User: The target is a winged helix-turn-helix domain-containing protein from Bacteroidales: MTDNAIGANAGNIWRLLCTKGSLSVRQIGDYTHYKDSLILLAIGWLSRENKVHISDRNGSIYIELSAVYPENYY

The starting design is a 77-residue minibinder: SISAKEAEKRLTAVLNNPNASDEEIIEALSQLIRALHAADEQGIELSDREFLKAIQALARGFDMYGRIMARRARASN

Computed backbone of the complex, before any changes:
Amino acid sequence: MTDNAIGANAGNIWRLLCTKGSLSVRQIGDYTHYKDSLILLAIGWLSRENKVHISDRNGSIYIELSAVYPENYY
Amino acid sequence: SISAKEAEKRLTAVLNNPNASDEEIIEALSQLIRALHAADEQGIELSDREFLKAIQALARGFDMYGRIMARRARASN
């Protein structure tokens, strides 16, 4: 398990969400070309840090930045 | 190797067990990560519910892993 690889991929996804706002998991895959496992690991990492909020919209998972503590990521 | 769904269940169970050792937590987390990579390699797609459960388990697992590593770093002083 490589913390650095997960953290780097999480940072890329976080910056994408900063730019695009709320995105589905499919949309994140379309922008990053990351495989599902990388997206899952990255979102788990961001969620652990309270940097993202995950919602279910009609059976689809959407990811958006948490407004509560945005300054703590990097 | 076990499925991502089963690995998620095992990690959640370990995280809910107050008597779980650090090693049990680290192994269950590693097992889920390996199962997720294996699912990608095999072209197995997780349902949206499996995605959400895996993300939730990963978030808890990474938090506990970080706490374990921080505790060990302090002890090395």

Where do they meet?

Expert: The binder's second and third helices lie against a target helix bearing S37, L40, L41, I43, G44, W45 and R48, and reach the target's strand residues I54 and I61. All structures and outcomes here come from a prediction model, and real binding may differ.

User: Binder F62 rests against target I6, L41, G44, W45 and R48. True or false: F62I is predicted to cost some binding.

Expert: True, and the predicted loss is large. The variant has no reliable bound position. A flat ring probably covers the surface over target G44, which has no side chain, in a way that branched isoleucine cannot.

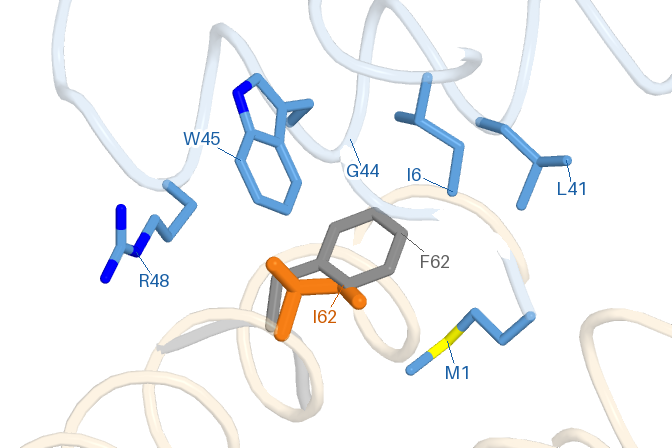
F62I overlaid on the earlier design's pose near target I6, L41, G44, W45 and R48, with the old side chain gray, the new one orange and target residues blue. These views use one predicted model apiece and draw its polar contacts as dashes; the text follows the consensus of the predictions, so the two can differ.

User: Binder D63 only grazes target R48. How does predicted affinity change with D63I?

Expert: It falls sharply. I63 does pack against R48, so the contacts don't explain the drop. Perhaps a negative charge beside that arginine is worth more than added packing.

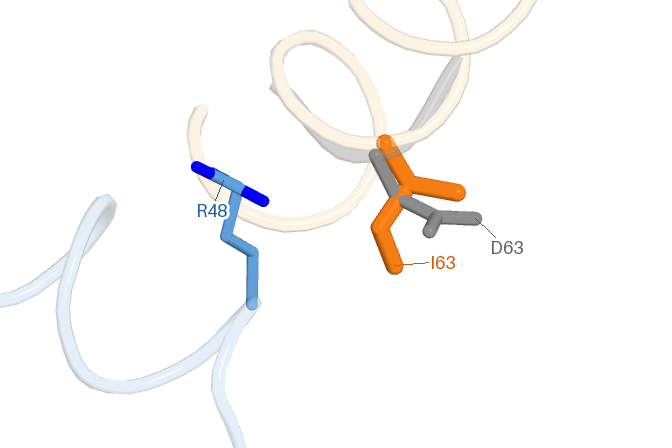
D63I beside target R48.

User: F62P/Y65F replaces that same binder ring, plus a tyrosine that brushes target D3. How does it compare with the current lead, still the starting design?

Expert: It is predicted to underperform badly, with no dependable placement on the target. Proline removes the ring and tends to break helices, making it the likelier cause, though the two swaps aren't separated.

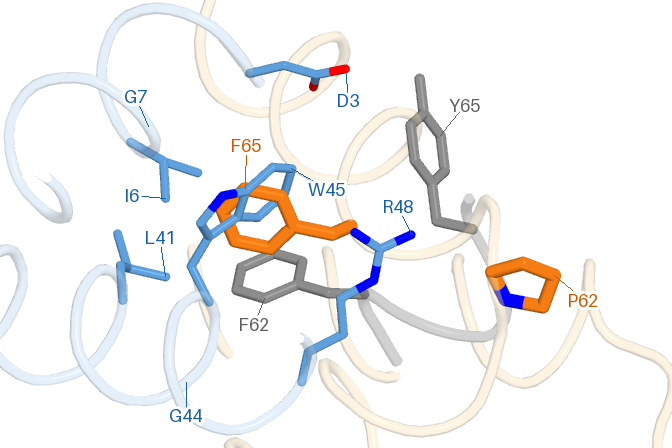
F62P/Y65F overlaid on the earlier pose, near target D3, I6, L41, G44, W45 and R48.

User: Binder L29 has no consistent target contact, while I55 touches target L40, I43 and I54. My colleague expects L29Y/I55W to bind more poorly. Do you agree?

Expert: Yes, predicted binding is far poorer, and the model cannot settle on a complex. Tryptophan may be too bulky for that hydrophobic patch, or tyrosine may disturb the binder's own packing.

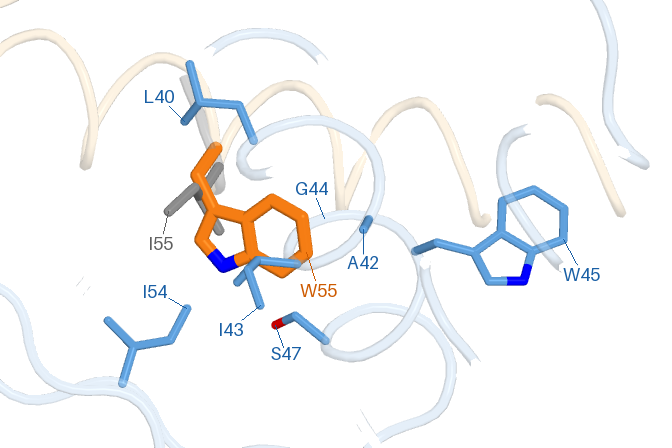
I55W overlaid on the earlier pose, near target L40, I43, G44 and I54.

User: L29A/F62R shrinks that binder leucine and replaces the ring lying over target L41, G44 and W45. Is it a weaker or stronger partner?

Expert: Much weaker, the model suggests, and again its placement is uncertain. Arginine would bring positive charge to a largely nonpolar surface beside target R48, although L29A could contribute too.

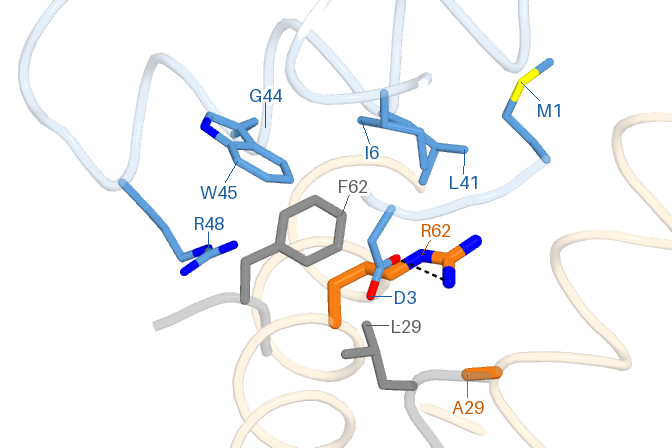
F62R and L29A with target M1, I6, L41, G44, W45 and R48.

User: Back to binder I55, on target L40, I43 and I54. Does I55A weaken predicted binding?

Expert: No, it looks about the same, so the current lead stays. A55 only skims those residues and target G44. Binder A54 picks up target L40, while binder F62 loses target I6. A slight resettling may make up for the missing bulk.

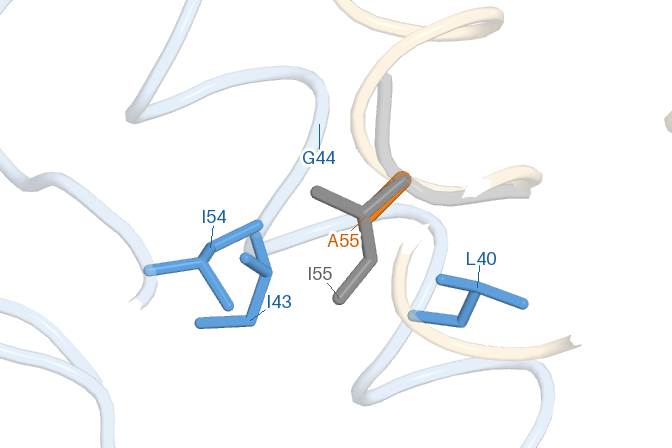
I55A with target L40, I43, G44 and I54.

User: Binder L58 sits on target L40 and L41. True or false: L58K is expected to give up some binding.

Expert: True, a great deal in the prediction, and no convincing bound arrangement emerges. Burying a charge against two leucines is probably too costly.

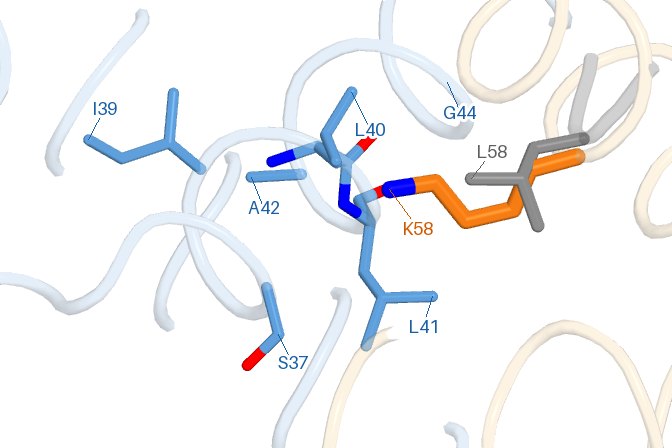
L58K overlaid on the earlier pose, near target S37, L40, L41 and G44.

User: Binder L52 touches target I54. Describe the change in predicted affinity with L52W.

Expert: It drops steeply. W52 reaches both I54 and I61 on the target, but binder L36 comes off target L40. The large ring may nudge the binder out of register, despite touching more itself.

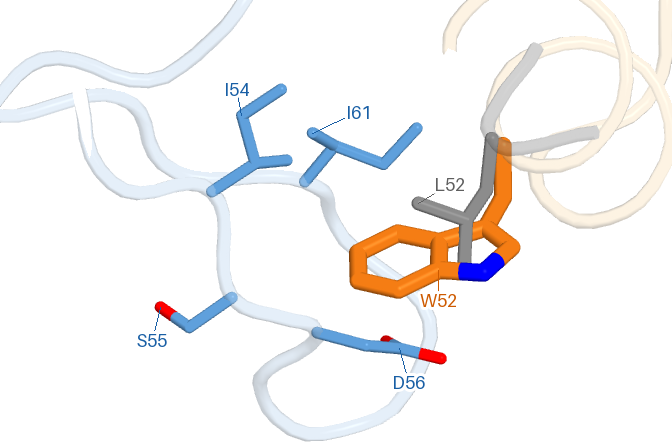
L52W with target I54, S55, D56 and I61.

User: L58F puts an aromatic ring where the binder's leucine meets target L40 and L41. How does it measure up to the current lead?

Expert: It probably falls far short. F58 keeps both leucines and binder A54 gains target L40, but binder H37 loses its hydrogen bond to target S37, and binder A59 leaves target R48. Being hydrophobic seems insufficient here, and the size must also fit.

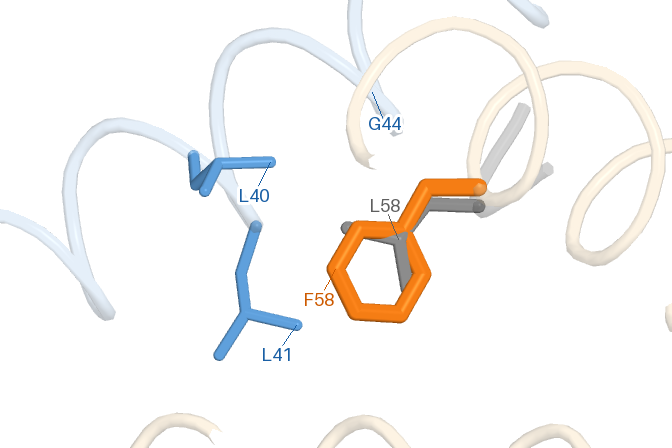
L58F with target L40, L41 and G44.

User: Binder H37 hydrogen-bonds to target S37, and binder G66 is barely in reach of target R48. My colleague thinks H37Q/G66L would bind more poorly. What is your opinion?

Expert: No, it is predicted to bind more strongly and becomes the current lead. L66 packs against target W45 and R48, Q37 only grazes target S37, and binder F62 loses target I6. Leucine plausibly covers exposed surface and steadies the helix better than glycine, but neither swap is tested alone.

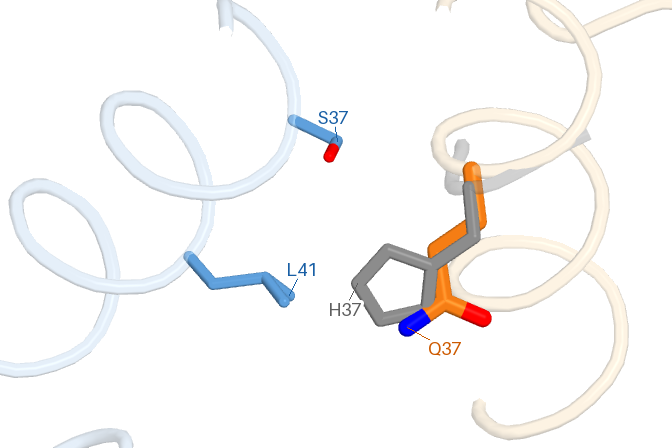
H37Q with target S37 and L41.

User: Binder D48 lies against target I61. Does D48E make a weaker or stronger partner?

Expert: Stronger, by the prediction, so it joins the current lead. E48 packs on target S60 and hydrogen-bonds to the backbone of target I61, though binder L36 loses target L40. The extra methylene probably lets the carboxylate reach the strand's edge.

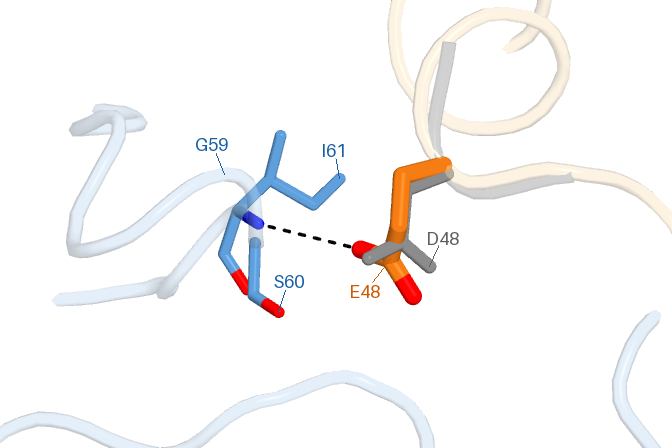
D48E with target G59, S60 and I61.

User: E48L/A59G replaces that hydrogen-bonding glutamate and the binder alanine now touching target G44, S47 and R48. Does it weaken predicted binding?

Expert: Yes, greatly. L48 touches target G59 and I61 but cannot form that hydrogen bond, and binder G59 scarcely meets target G44 and R48. Among other shifts, binder F62 loses target L41. The missing bond or a looser, glycine-bearing helix could be responsible.

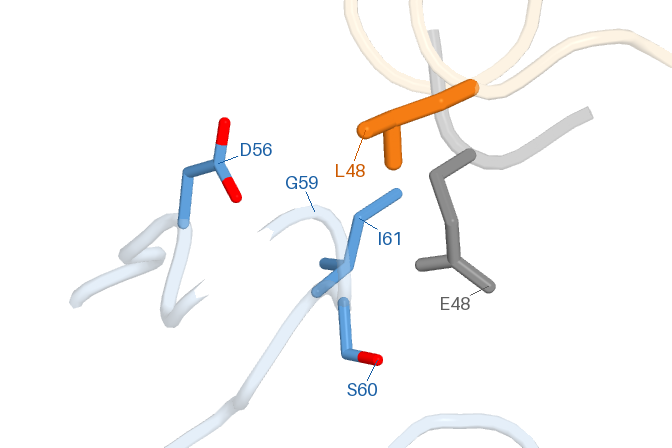
E48L with target D56, G59, S60 and I61.

User: Binder D40 touches target K35, hydrogen-bonds to the side chain and backbone of target S37, and sits near like-charged target D36. Binder E48 holds target S60 and I61. True or false: D40T/E48Y is predicted to lose binding.

Expert: False; predicted binding is about level, and the current lead stays. T40 packs on target D36 and S37, keeping the backbone bond. Y48 lies on target S55, D56 and I61. Binder F51 gains target I54, I61 and I63, while binder L58 loses target L40. New packing and reduced charge repulsion may offset the lost hydrogen bonds.

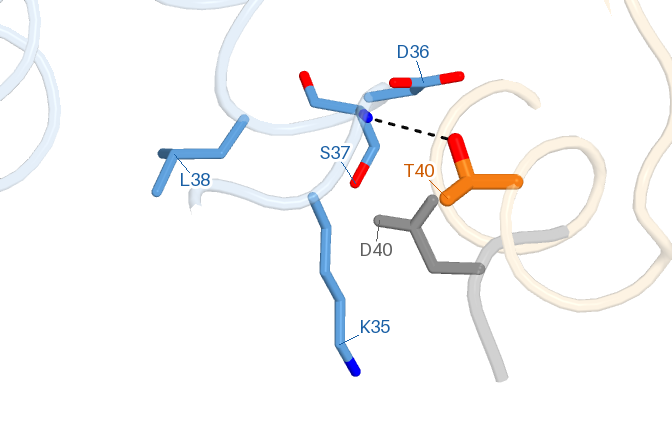
D40T with target K35, D36, S37 and L38.

User: What happens to predicted affinity with L58Y, at the binder leucine on target L40 and L41?

Expert: It falls a long way, leaving no trustworthy pose. Tyrosine adds both bulk and a polar group, which fits the idea of a snug, nonpolar spot.

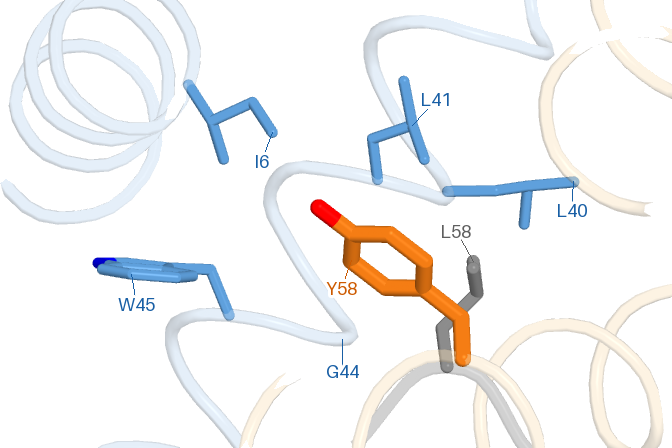
L58Y overlaid on the earlier pose, near target L40, L41, G44 and W45.

User: In the current lead, binder L52 touches target I54 and I61, and binder Y65 touches target M1. How would you rate L52Q/Y65W against it?

Expert: It probably underperforms. Q52 keeps only target I61, and W65 just brushes target M1 and D3. Both positions lose packing, so either could account for the decline.

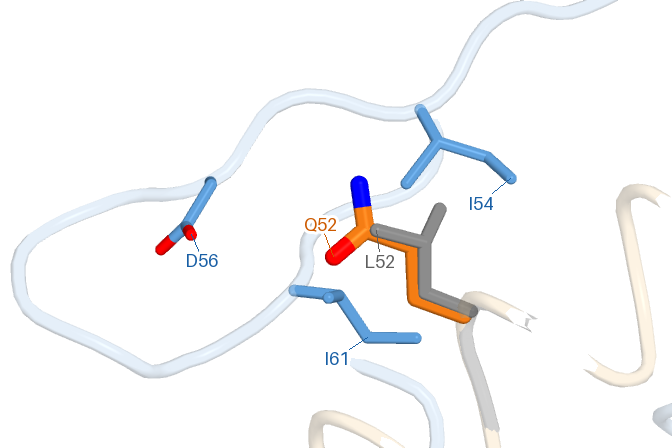
L52Q with target I54, D56 and I61.

User: My colleague expects poorer binding from I55L, where the binder's isoleucine meets target L40, I43 and I54. Is that so?

Expert: Yes, much poorer in the model. L55 touches the same residues, while binder L36 moves from target S37 to L40 and binder F51 gains target I61. These contacts don't explain the loss. Since alanine was tolerated, an awkward shape may cost more here than empty space.

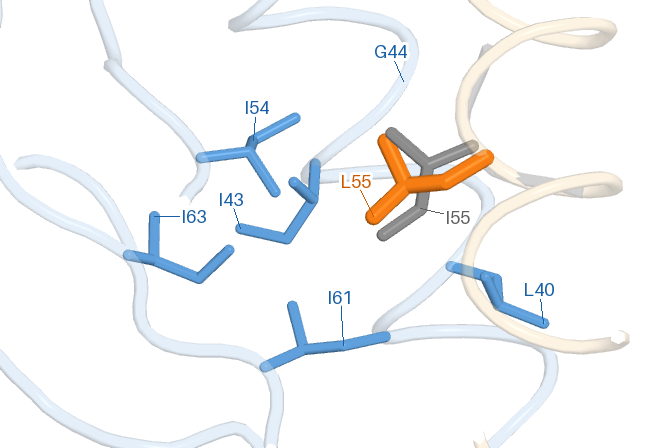
I55L with target L40, I43, G44 and I54.

User: Binder F51 packs against target V25, D36 and L40. Is F51K a weaker or stronger partner?

Expert: Stronger, the prediction indicates, and it becomes the current lead. K51 keeps only target L40. Binder E45 now lies near target D36, while binder D40 no longer does. A positive charge may suit this acidic neighborhood, but no salt bridge appears, so that is tentative.

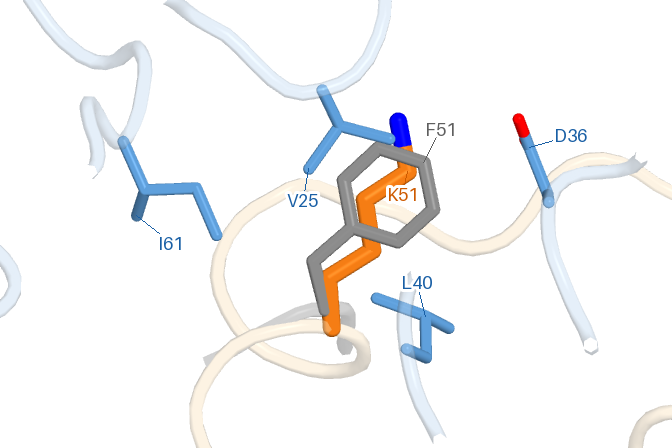
F51K with target V25, D36, L40 and I61.

User: Which design is best overall?

Expert: The one carrying H37Q/D48E/F51K/G66L, which has a confidently modelled interface and is predicted to bind far better than the start: SISAKEAEKRLTAVLNNPNASDEEIIEALSQLIRALQAADEQGIELSEREKLKAIQALARGFDMYLRIMARRARASN

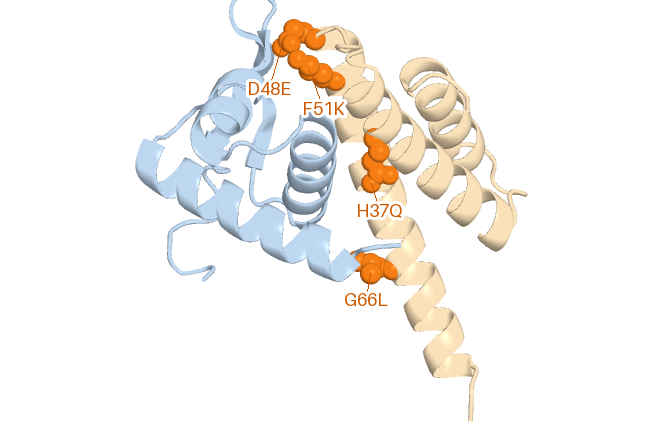
The final complex, with the target pale blue, the binder pale orange and side chains that differ from the start as orange spheres.

User: What does this target want from a binder?

Expert: The predictions favor a closely fitted hydrophobic center on the binder's third helix: phenylalanine at 62 over target L41, G44 and W45, and leucine at 58 on target L40 and L41. Beside them, they favor isoleucine or alanine at 55 and leucine at 52 against target I54. Leucine at 66, introduced together with Q37, extends the packing to target W45 and R48.

Around that center they favor polar residues on the binder: glutamate at 48 to reach the backbone of target I61, lysine at 51, aspartate at 63 beside target R48, and a hydrogen bond from position 40 to target S37.

They argue against losing the ring at 62, putting charge or an aromatic ring at 58, and using tryptophan at 52, leucine at 55 or isoleucine at 63. On this surface, the model appears to reward fit more than extra hydrophobic bulk.